Interviewer: What is the target, and where is the site?

Designer: It is a phage tail assembly protein from Enterobacteriaceae, possibly a single domain of it. The site is mostly helical, mixing charged and hydrophobic side chains. All structures and binding effects here are computed, not measured.

Interviewer: The target sequence is: MSFPDNKIEITLDFPYTTLAGVEIEKIVMRSPTVRDRLLRKKDKRDDMEADIHMIANMCGLESEDLMNMEGCDYLRLERQFNVFLTPVIARKKAKS

The starting binder, a nanobody, is: EVQLVESGGGLVQAGGSLRLSCVASGITVSTAALAWYRQPPGNERDWVATIDRFEILYADSVKGRFTVSRDNAKNTLYLQMNSLEPEDTATYYCWDLRRDIWGQGTLVTVSS

Computed backbone of the complex, before any changes:
Amino acid sequence: MSFPDNKIEITLDFPYTTLAGVEIEKIVMRSPTVRDRLLRKKDKRDDMEADIHMIANMCGLESEDLMNMEGCDYLRLERQFNVFLTPVIARKKAKS
Amino acid sequence: EVQLVESGGGLVQAGGSLRLSCVASGITVSTAALAWYRQPPGNERDWVATIDRFEILYADSVKGRFTVSRDNAKNTLYLQMNSLEPEDTATYYCWDLRRDIWGQGTLVTVSS
């Protein structure tokens, strides 16, 4: 029996180069932990900035690393974040 | 500060309808990821539906009977409940997924 998958690999539609010069083609995004949820709740930034910061950390990146990402690819990360917070049965329906 | 306030609960006969409201402040309903949960008496909270800017998902037990919608001008999330059954009796909660913020809940009682 395998454990449930708590991370996912997303191949970007539009690979890009970060401001630090790192090329990114694929993102490995982990599900949020209790610590992630707590930090988001305490984050006083604008909602968009706070969401980007949390999503970046779940991807092992900094907010600045997402600045050159195409918006459509960012929205795929945002959708995946929401999926991680839904019941497992609902996740299967979202994928279809 | 972010606040969610549910209303519209009450007593209704089986087969009837109710519309619940969740008025939001401090967030924008049109872009938020929001959910309806319910807690039947003596039981844990059960997922009812989730809405975000990508899709709306429903639990199998309510599919076809419940409809989620938004009114962006009023910054309000709705749950239209039709063909109500006694099993739908519960306190209904609005939840912001990303911010982990719950409303106070609104009680729905469906009598047979």

How do the rounds work?

Designer: Each makes substitutions in the incumbent, the best nanobody so far, and is judged against it. Numbering is sequential along each chain, without an antibody scheme.

Interviewer: Does changing glutamate 55 to aspartate in CDR2 and arginine 99 to tyrosine in CDR3 improve or worsen binding?

Designer: It worsens predicted binding greatly. In the incumbent, Glu55 forms a salt bridge with target Arg79, and Arg99 with target Asp47. Shortening the acid and removing the positive charge could disrupt both, though the variant has no reliable placement.

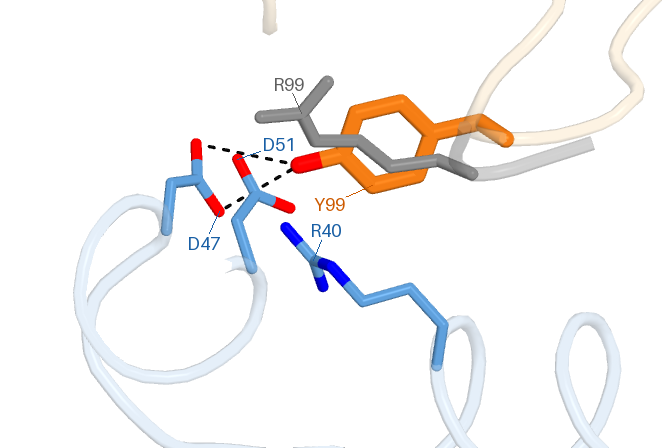
Arginine 99 to tyrosine, old side chain gray and new orange, with target Arg40, Asp47 and Asp51 in blue. Each close-up shows one of several predicted models, with close polar atoms joined by dashes; the text follows the consensus of the predictions, so the two can differ.

Interviewer: Do aspartate 52 to leucine in CDR2 and arginine 98 to glutamine in CDR3 gain affinity?

Designer: No, predicted affinity falls sharply. Binder Asp52 hydrogen-bonds to target Asn82, while binder Arg98 bridges to target Asp51 and Glu78. The new contacts are uncertain, but leucine's side chain cannot hydrogen-bond and glutamine carries no charge.

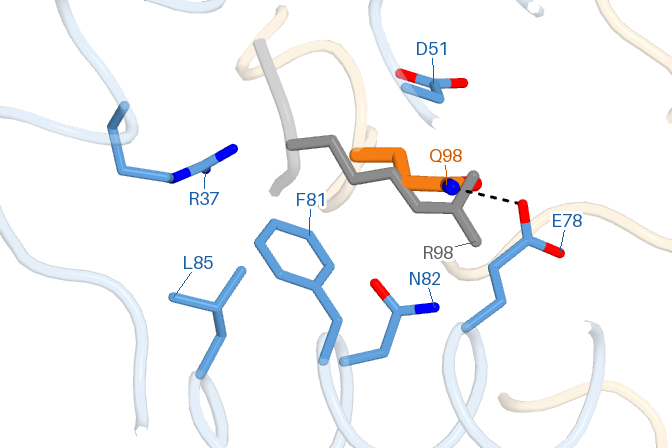
Arginine 98 to glutamine, with target Asp51, Glu78, Phe81 and Asn82.

Interviewer: Would isoleucine 27 to asparagine in CDR1, with phenylalanine 54 to tyrosine and tyrosine 58 to lysine in CDR2, be worth keeping?

Designer: No, modelled binding declines. Binder Tyr54 adds a hydrogen bond to target Leu75's backbone but gives up packing on Glu78, and the binder's Leu97 and Arg98 lose their backbone bonds to target Arg37. The other substituted positions stay peripheral.

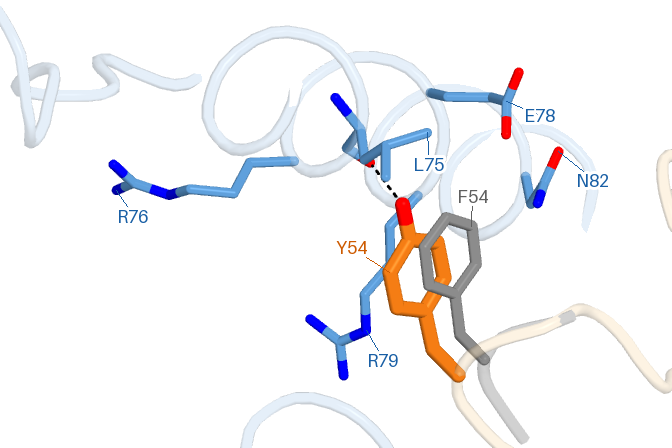
Phenylalanine 54 to tyrosine, with target Leu75, Glu78 and Arg79.

Interviewer: Do aspartate 52 to asparagine and glutamate 55 to glycine help or hurt?

Designer: They hurt predicted binding badly, leaving no dependable model of the complex. Asparagine could still hydrogen-bond to target Asn82, but glycine has nothing to replace glutamate's contacts with target Arg79 and Ala94.

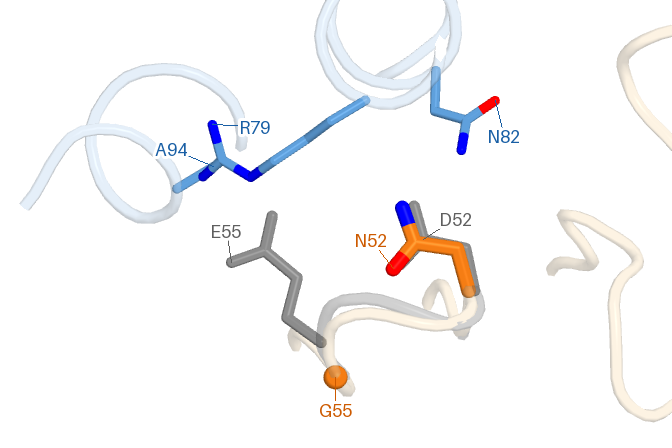
Aspartate 52 to asparagine and glutamate 55 to glycine, overlaid on the incumbent's pose with target Arg79, Asn82 and Ala94.

Interviewer: Is affinity gained from phenylalanine 54 to glycine with tyrosine 58 to arginine?

Designer: No, it is predicted to drop. The binder's Phe54 lies against target Leu75, Glu78 and Arg79. Glycine removes that surface and may loosen the loop, although the resulting arrangement is unclear.

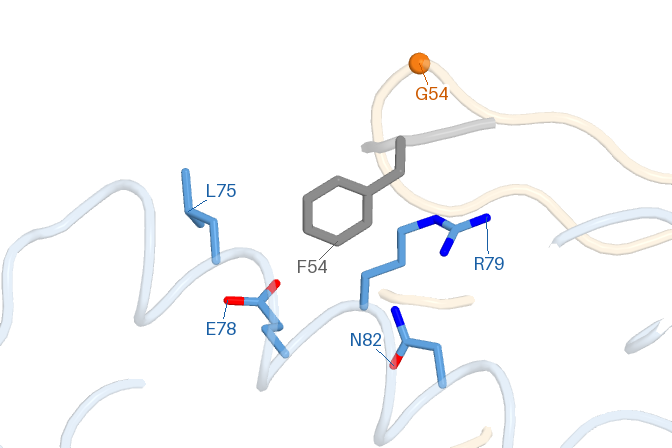
Phenylalanine 54 to glycine, overlaid on the incumbent's pose with target Leu75, Glu78 and Arg79.

Interviewer: Are arginine 53 to glycine and leucine 57 to tyrosine, both in CDR2, worth adopting?

Designer: No, expected binding weakens, and the variant cannot be placed with confidence. Glycine forfeits a salt bridge to target Glu78, and tyrosine may fit poorly where leucine meets target Ala94.

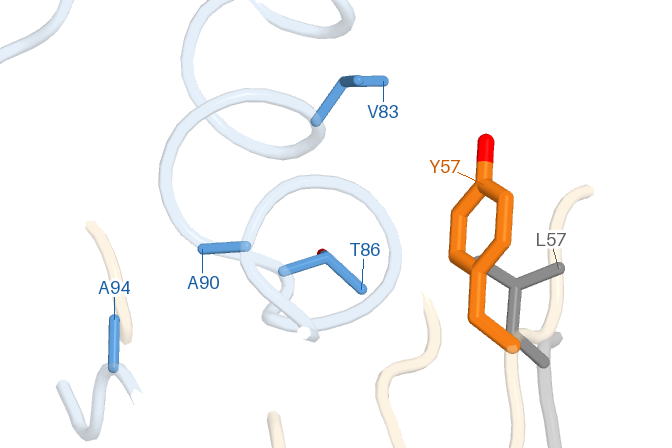
Leucine 57 to tyrosine, with target Val83, Thr86, Ala90 and Ala94.

Interviewer: Is binding better or worse with phenylalanine 54 to aspartate and, in CDR3, leucine 97 to asparagine?

Designer: Far worse, by prediction. No trustworthy structure emerges, but polar groups replace the hydrophobic ones covering target Leu75 and Leu85, and aspartate might repel target Glu78.

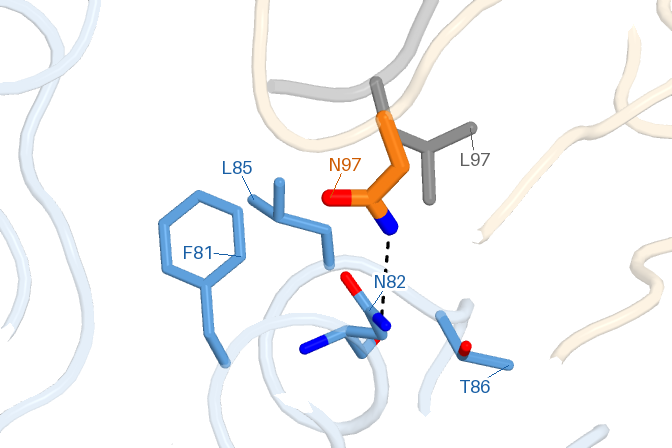
Leucine 97 to asparagine, with target Phe81, Asn82 and Leu85.

Interviewer: Do aspartate 52 to glycine, tyrosine 58 to arginine and, in CDR3, aspartate 100 to glutamate raise affinity?

Designer: Yes, predicted affinity improves, making this the incumbent. Binder Glu100 keeps the salt bridge to target Arg37, Gly52 merely grazes target Asn82, and Arg58 has no steady partner. The nanobody shifts, its Trp47, Glu55 and Leu97 gaining packing on target Thr86, Arg79 and Asn82, respectively. Its Phe54 loses some packing, and its Asp60 loses a bridge to target Lys93. No single substitution can take the credit.

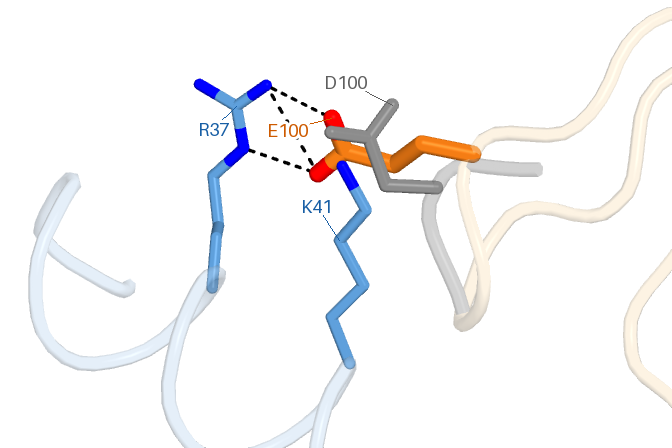
Aspartate 100 to glutamate, with target Arg37 and Lys41.

Interviewer: Would you keep phenylalanine 54 to tyrosine, glutamate 55 to phenylalanine and leucine 97 to isoleucine?

Designer: No, computed binding declines steeply. The salt bridge to target Arg79 goes, and isoleucine's earlier branching may disturb packing on target Asn82 and Leu85. Without a credible pose, the cause stays open.

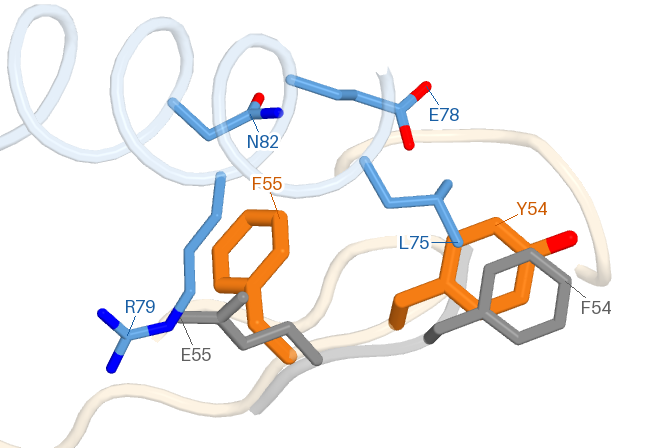
Glutamate 55 to phenylalanine and phenylalanine 54 to tyrosine, with target Leu75, Glu78 and Arg79.

Interviewer: Do threonine 31 to tyrosine in CDR1, leucine 57 to glutamate and leucine 97 to glutamine strengthen or weaken binding?

Designer: They weaken it greatly in the prediction. Binder position 57 trades packing on target Val83 for a salt bridge to Arg79, Gln97 hydrogen-bonds to target Asn82's backbone, and position 31 stays marginal. Those polar contacts may not repay the cost of shedding water and replacing the leucines.

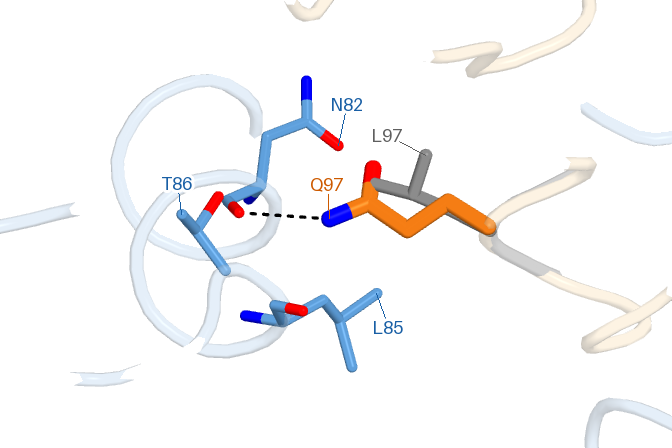
Leucine 97 to glutamine, with target Asn82, Leu85 and Thr86.

Interviewer: Are arginine 98 to lysine and glutamate 100 to aspartate a gain-of-affinity pair?

Designer: No, modelled affinity drops heavily. Both keep their charge, but shorter side chains might reach target Asp51 and Arg37 less well from this incumbent's position. That is tentative, since the variant's geometry is unresolved.

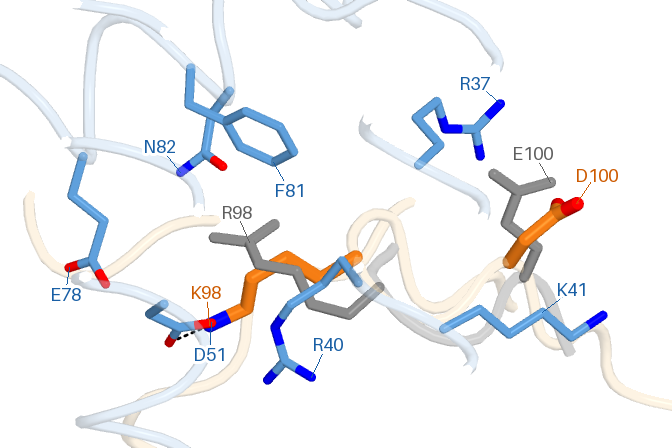
Arginine 98 to lysine and glutamate 100 to aspartate, with target Arg37, Asp51 and Phe81.

Interviewer: Which way does binding go with alanine 32 to tyrosine in CDR1, glycine 52 to histidine and glutamate 55 to aspartate?

Designer: It is predicted to worsen markedly, with no convincing fit. Rings could crowd spots where small residues only brush target Asp47 and Asn82, while aspartate may fall short of target Arg79.

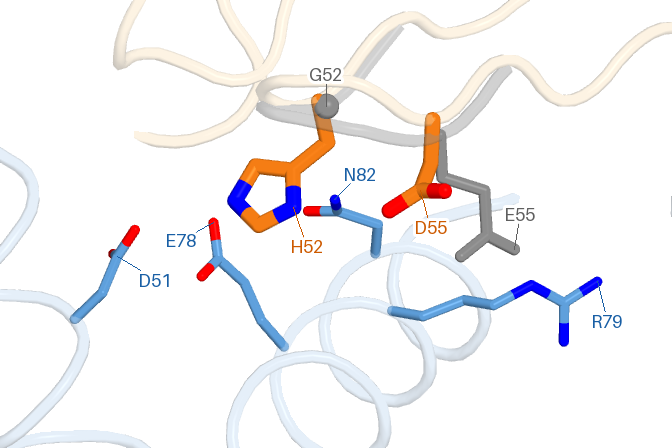
Glycine 52 to histidine and glutamate 55 to aspartate, overlaid on the incumbent's pose with target Arg79 and Asn82.

Interviewer: Would glycine 52 to asparagine, glutamate 55 to phenylalanine and arginine 98 to lysine be worth keeping?

Designer: Yes, predicted binding improves, and this becomes the incumbent. The pose shifts, and binder Phe55 replaces a salt bridge with broad packing across target Arg79, Asn82, Val83, Thr86 and Ala94. Binder Asn52 rests against target Asn82, while Lys98 loses the hydrogen bond there but retains the bridge to target Asp51. Each substitution also appears in an earlier losing combination, so context seems to matter.

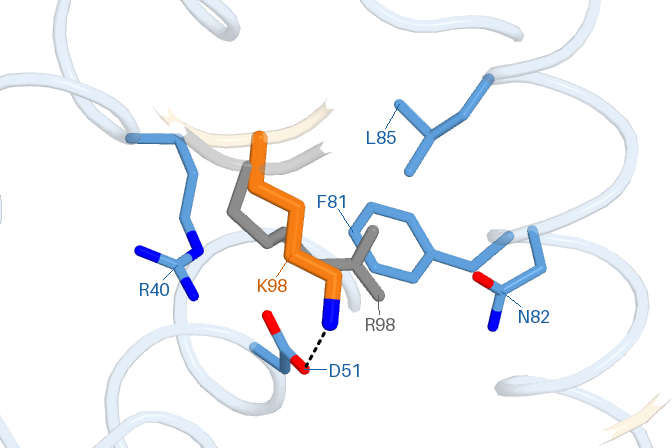
Arginine 98 to lysine, with target Arg40, Asp51, Phe81 and Leu85.

Interviewer: Do tryptophan 95 to glutamine and glutamate 100 to aspartate, both in CDR3, improve or worsen binding?

Designer: They improve modelled binding, and both carry forward. Tryptophan has no steady contact, and glutamine only skims target Arg37. Binder Asp100 keeps the bridge to that arginine and adds packing, while binder Leu97 regains its backbone bond to it. Binder Arg99 also settles against target Arg40 and Lys41. A snugger CDR3 may outweigh some packing lost elsewhere.

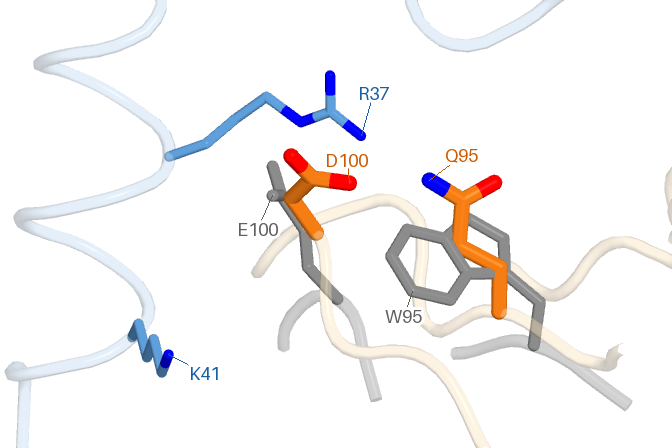
Glutamate 100 to aspartate and tryptophan 95 to glutamine, with target Arg37 and Lys41.

Interviewer: Does affinity rise with phenylalanine 54 to tyrosine, arginine 58 to lysine and leucine 97 to isoleucine?

Designer: No, computed affinity falls. Tyrosine adds a hydrogen bond to target Glu78, and the other replacements keep similar contacts. However, binder Asp100 loses its packing and salt bridge with target Arg37, a plausible cause.

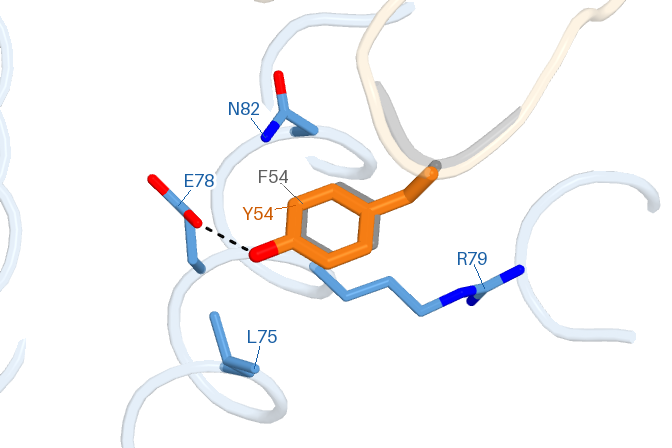
Phenylalanine 54 to tyrosine, with target Glu78 and Arg79.

Interviewer: Should aspartate 100 to glutamate and neighbouring isoleucine 101 to leucine be adopted?

Designer: No, expected binding declines. Glutamate preserves the contacts with target Arg37, but leucine scarcely reaches target Lys41, where isoleucine packs. That lost fit may be responsible.

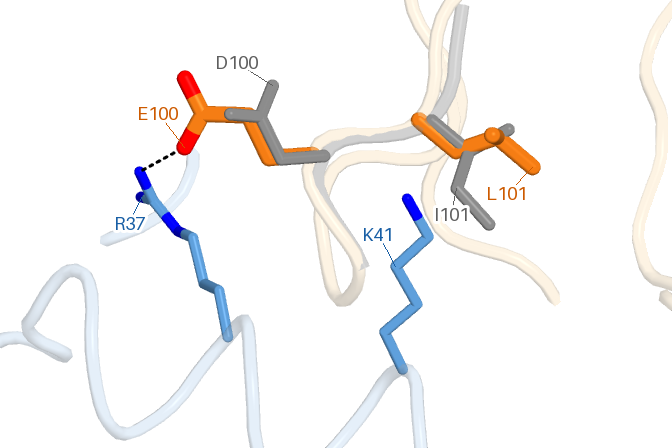
Aspartate 100 to glutamate and isoleucine 101 to leucine, with target Arg37 and Lys41.

Interviewer: Do phenylalanine 54 to methionine and leucine 97 to phenylalanine help or harm binding?

Designer: They harm predicted binding severely, leaving the docking uncertain. Both stay hydrophobic, so shape may matter: methionine lacks the flat face lying on target Glu78 and Arg79, and phenylalanine could crowd target Leu85.

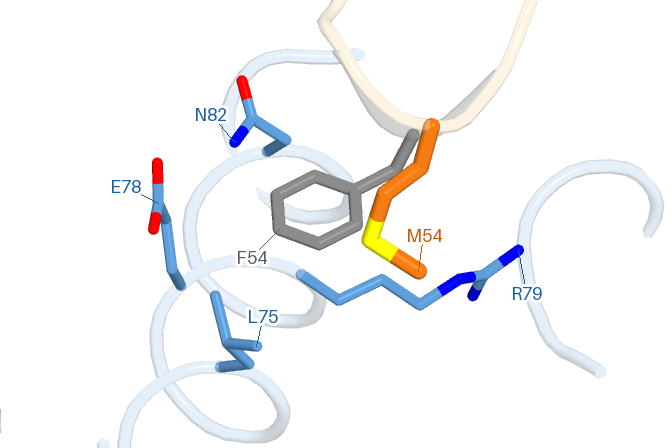
Phenylalanine 54 to methionine, overlaid on the incumbent's pose with target Glu78 and Arg79.

Interviewer: Is there an affinity gain from phenylalanine 54 to tyrosine, phenylalanine 55 to serine and leucine 97 to alanine?

Designer: No, predicted affinity decreases. Tyrosine hydrogen-bonds to target Glu78 and alanine still meets target Leu85, but serine abandons the packing on target Arg79, Asn82, Val83 and Ala94. Binder Asp100 also loses its bridge to target Arg37.

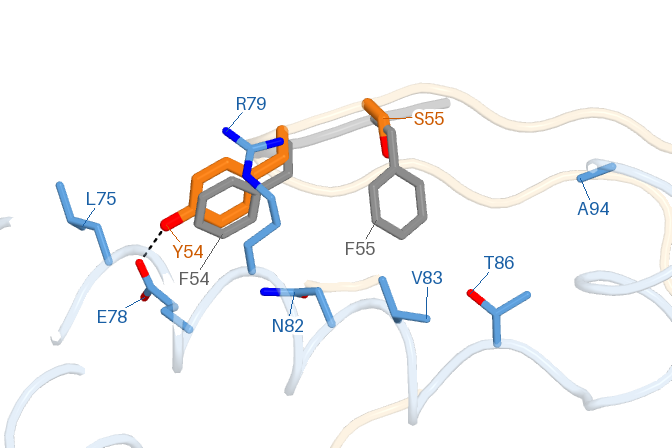
Phenylalanine 54 to tyrosine and phenylalanine 55 to serine, with target Glu78, Arg79, Val83 and Ala94.

Interviewer: Which design is best overall?

Designer: The incumbent from round fourteen, predicted to be far better than the start, with a confidently modelled interface. It carries aspartate 52 to asparagine, glutamate 55 to phenylalanine, tyrosine 58 to arginine, tryptophan 95 to glutamine and arginine 98 to lysine.

Its sequence is: EVQLVESGGGLVQAGGSLRLSCVASGITVSTAALAWYRQPPGNERDWVATINRFFILRADSVKGRFTVSRDNAKNTLYLQMNSLEPEDTATYYCQDLKRDIWGQGTLVTVSS

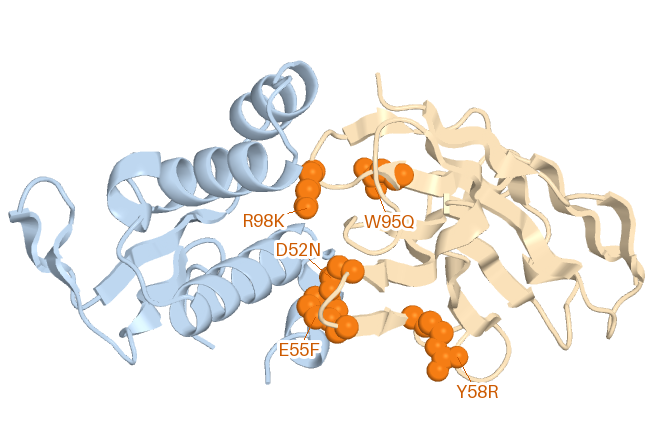
The final complex, target pale blue and binder pale orange, with side chains that differ from the start as orange spheres.

Interviewer: So what does this target want from a binder?

Designer: The predictions favor well-fitted packing flanked by complementary charges. In CDR2, that means Phe54 against target Glu78 and Arg79, Phe55 across target Arg79, Asn82, Val83 and Ala94, Asn52 beside target Asn82, and Leu57 on target Lys93 and Ala94. In CDR3, Leu97 covers target Leu85 and Ile101 meets target Lys41, while framework Trp47 rests on target Pro87 and Ala90.

For charge, they favor the binder's basic Arg53, Lys98 and Arg99 opposite target Glu78, Asp51 and Asp47, and its acidic Asp60 and Asp100 opposite target Lys93 and Arg37, respectively.

They disfavor removing those positive charges or trading hydrophobic packing for extra polar bonds. Every variant replacing binder Phe54 or Leu97 fares worse, even with similar side chains. Because the substitutions always come in groups, these preferences describe combinations, and a residue's value may change with its neighbours.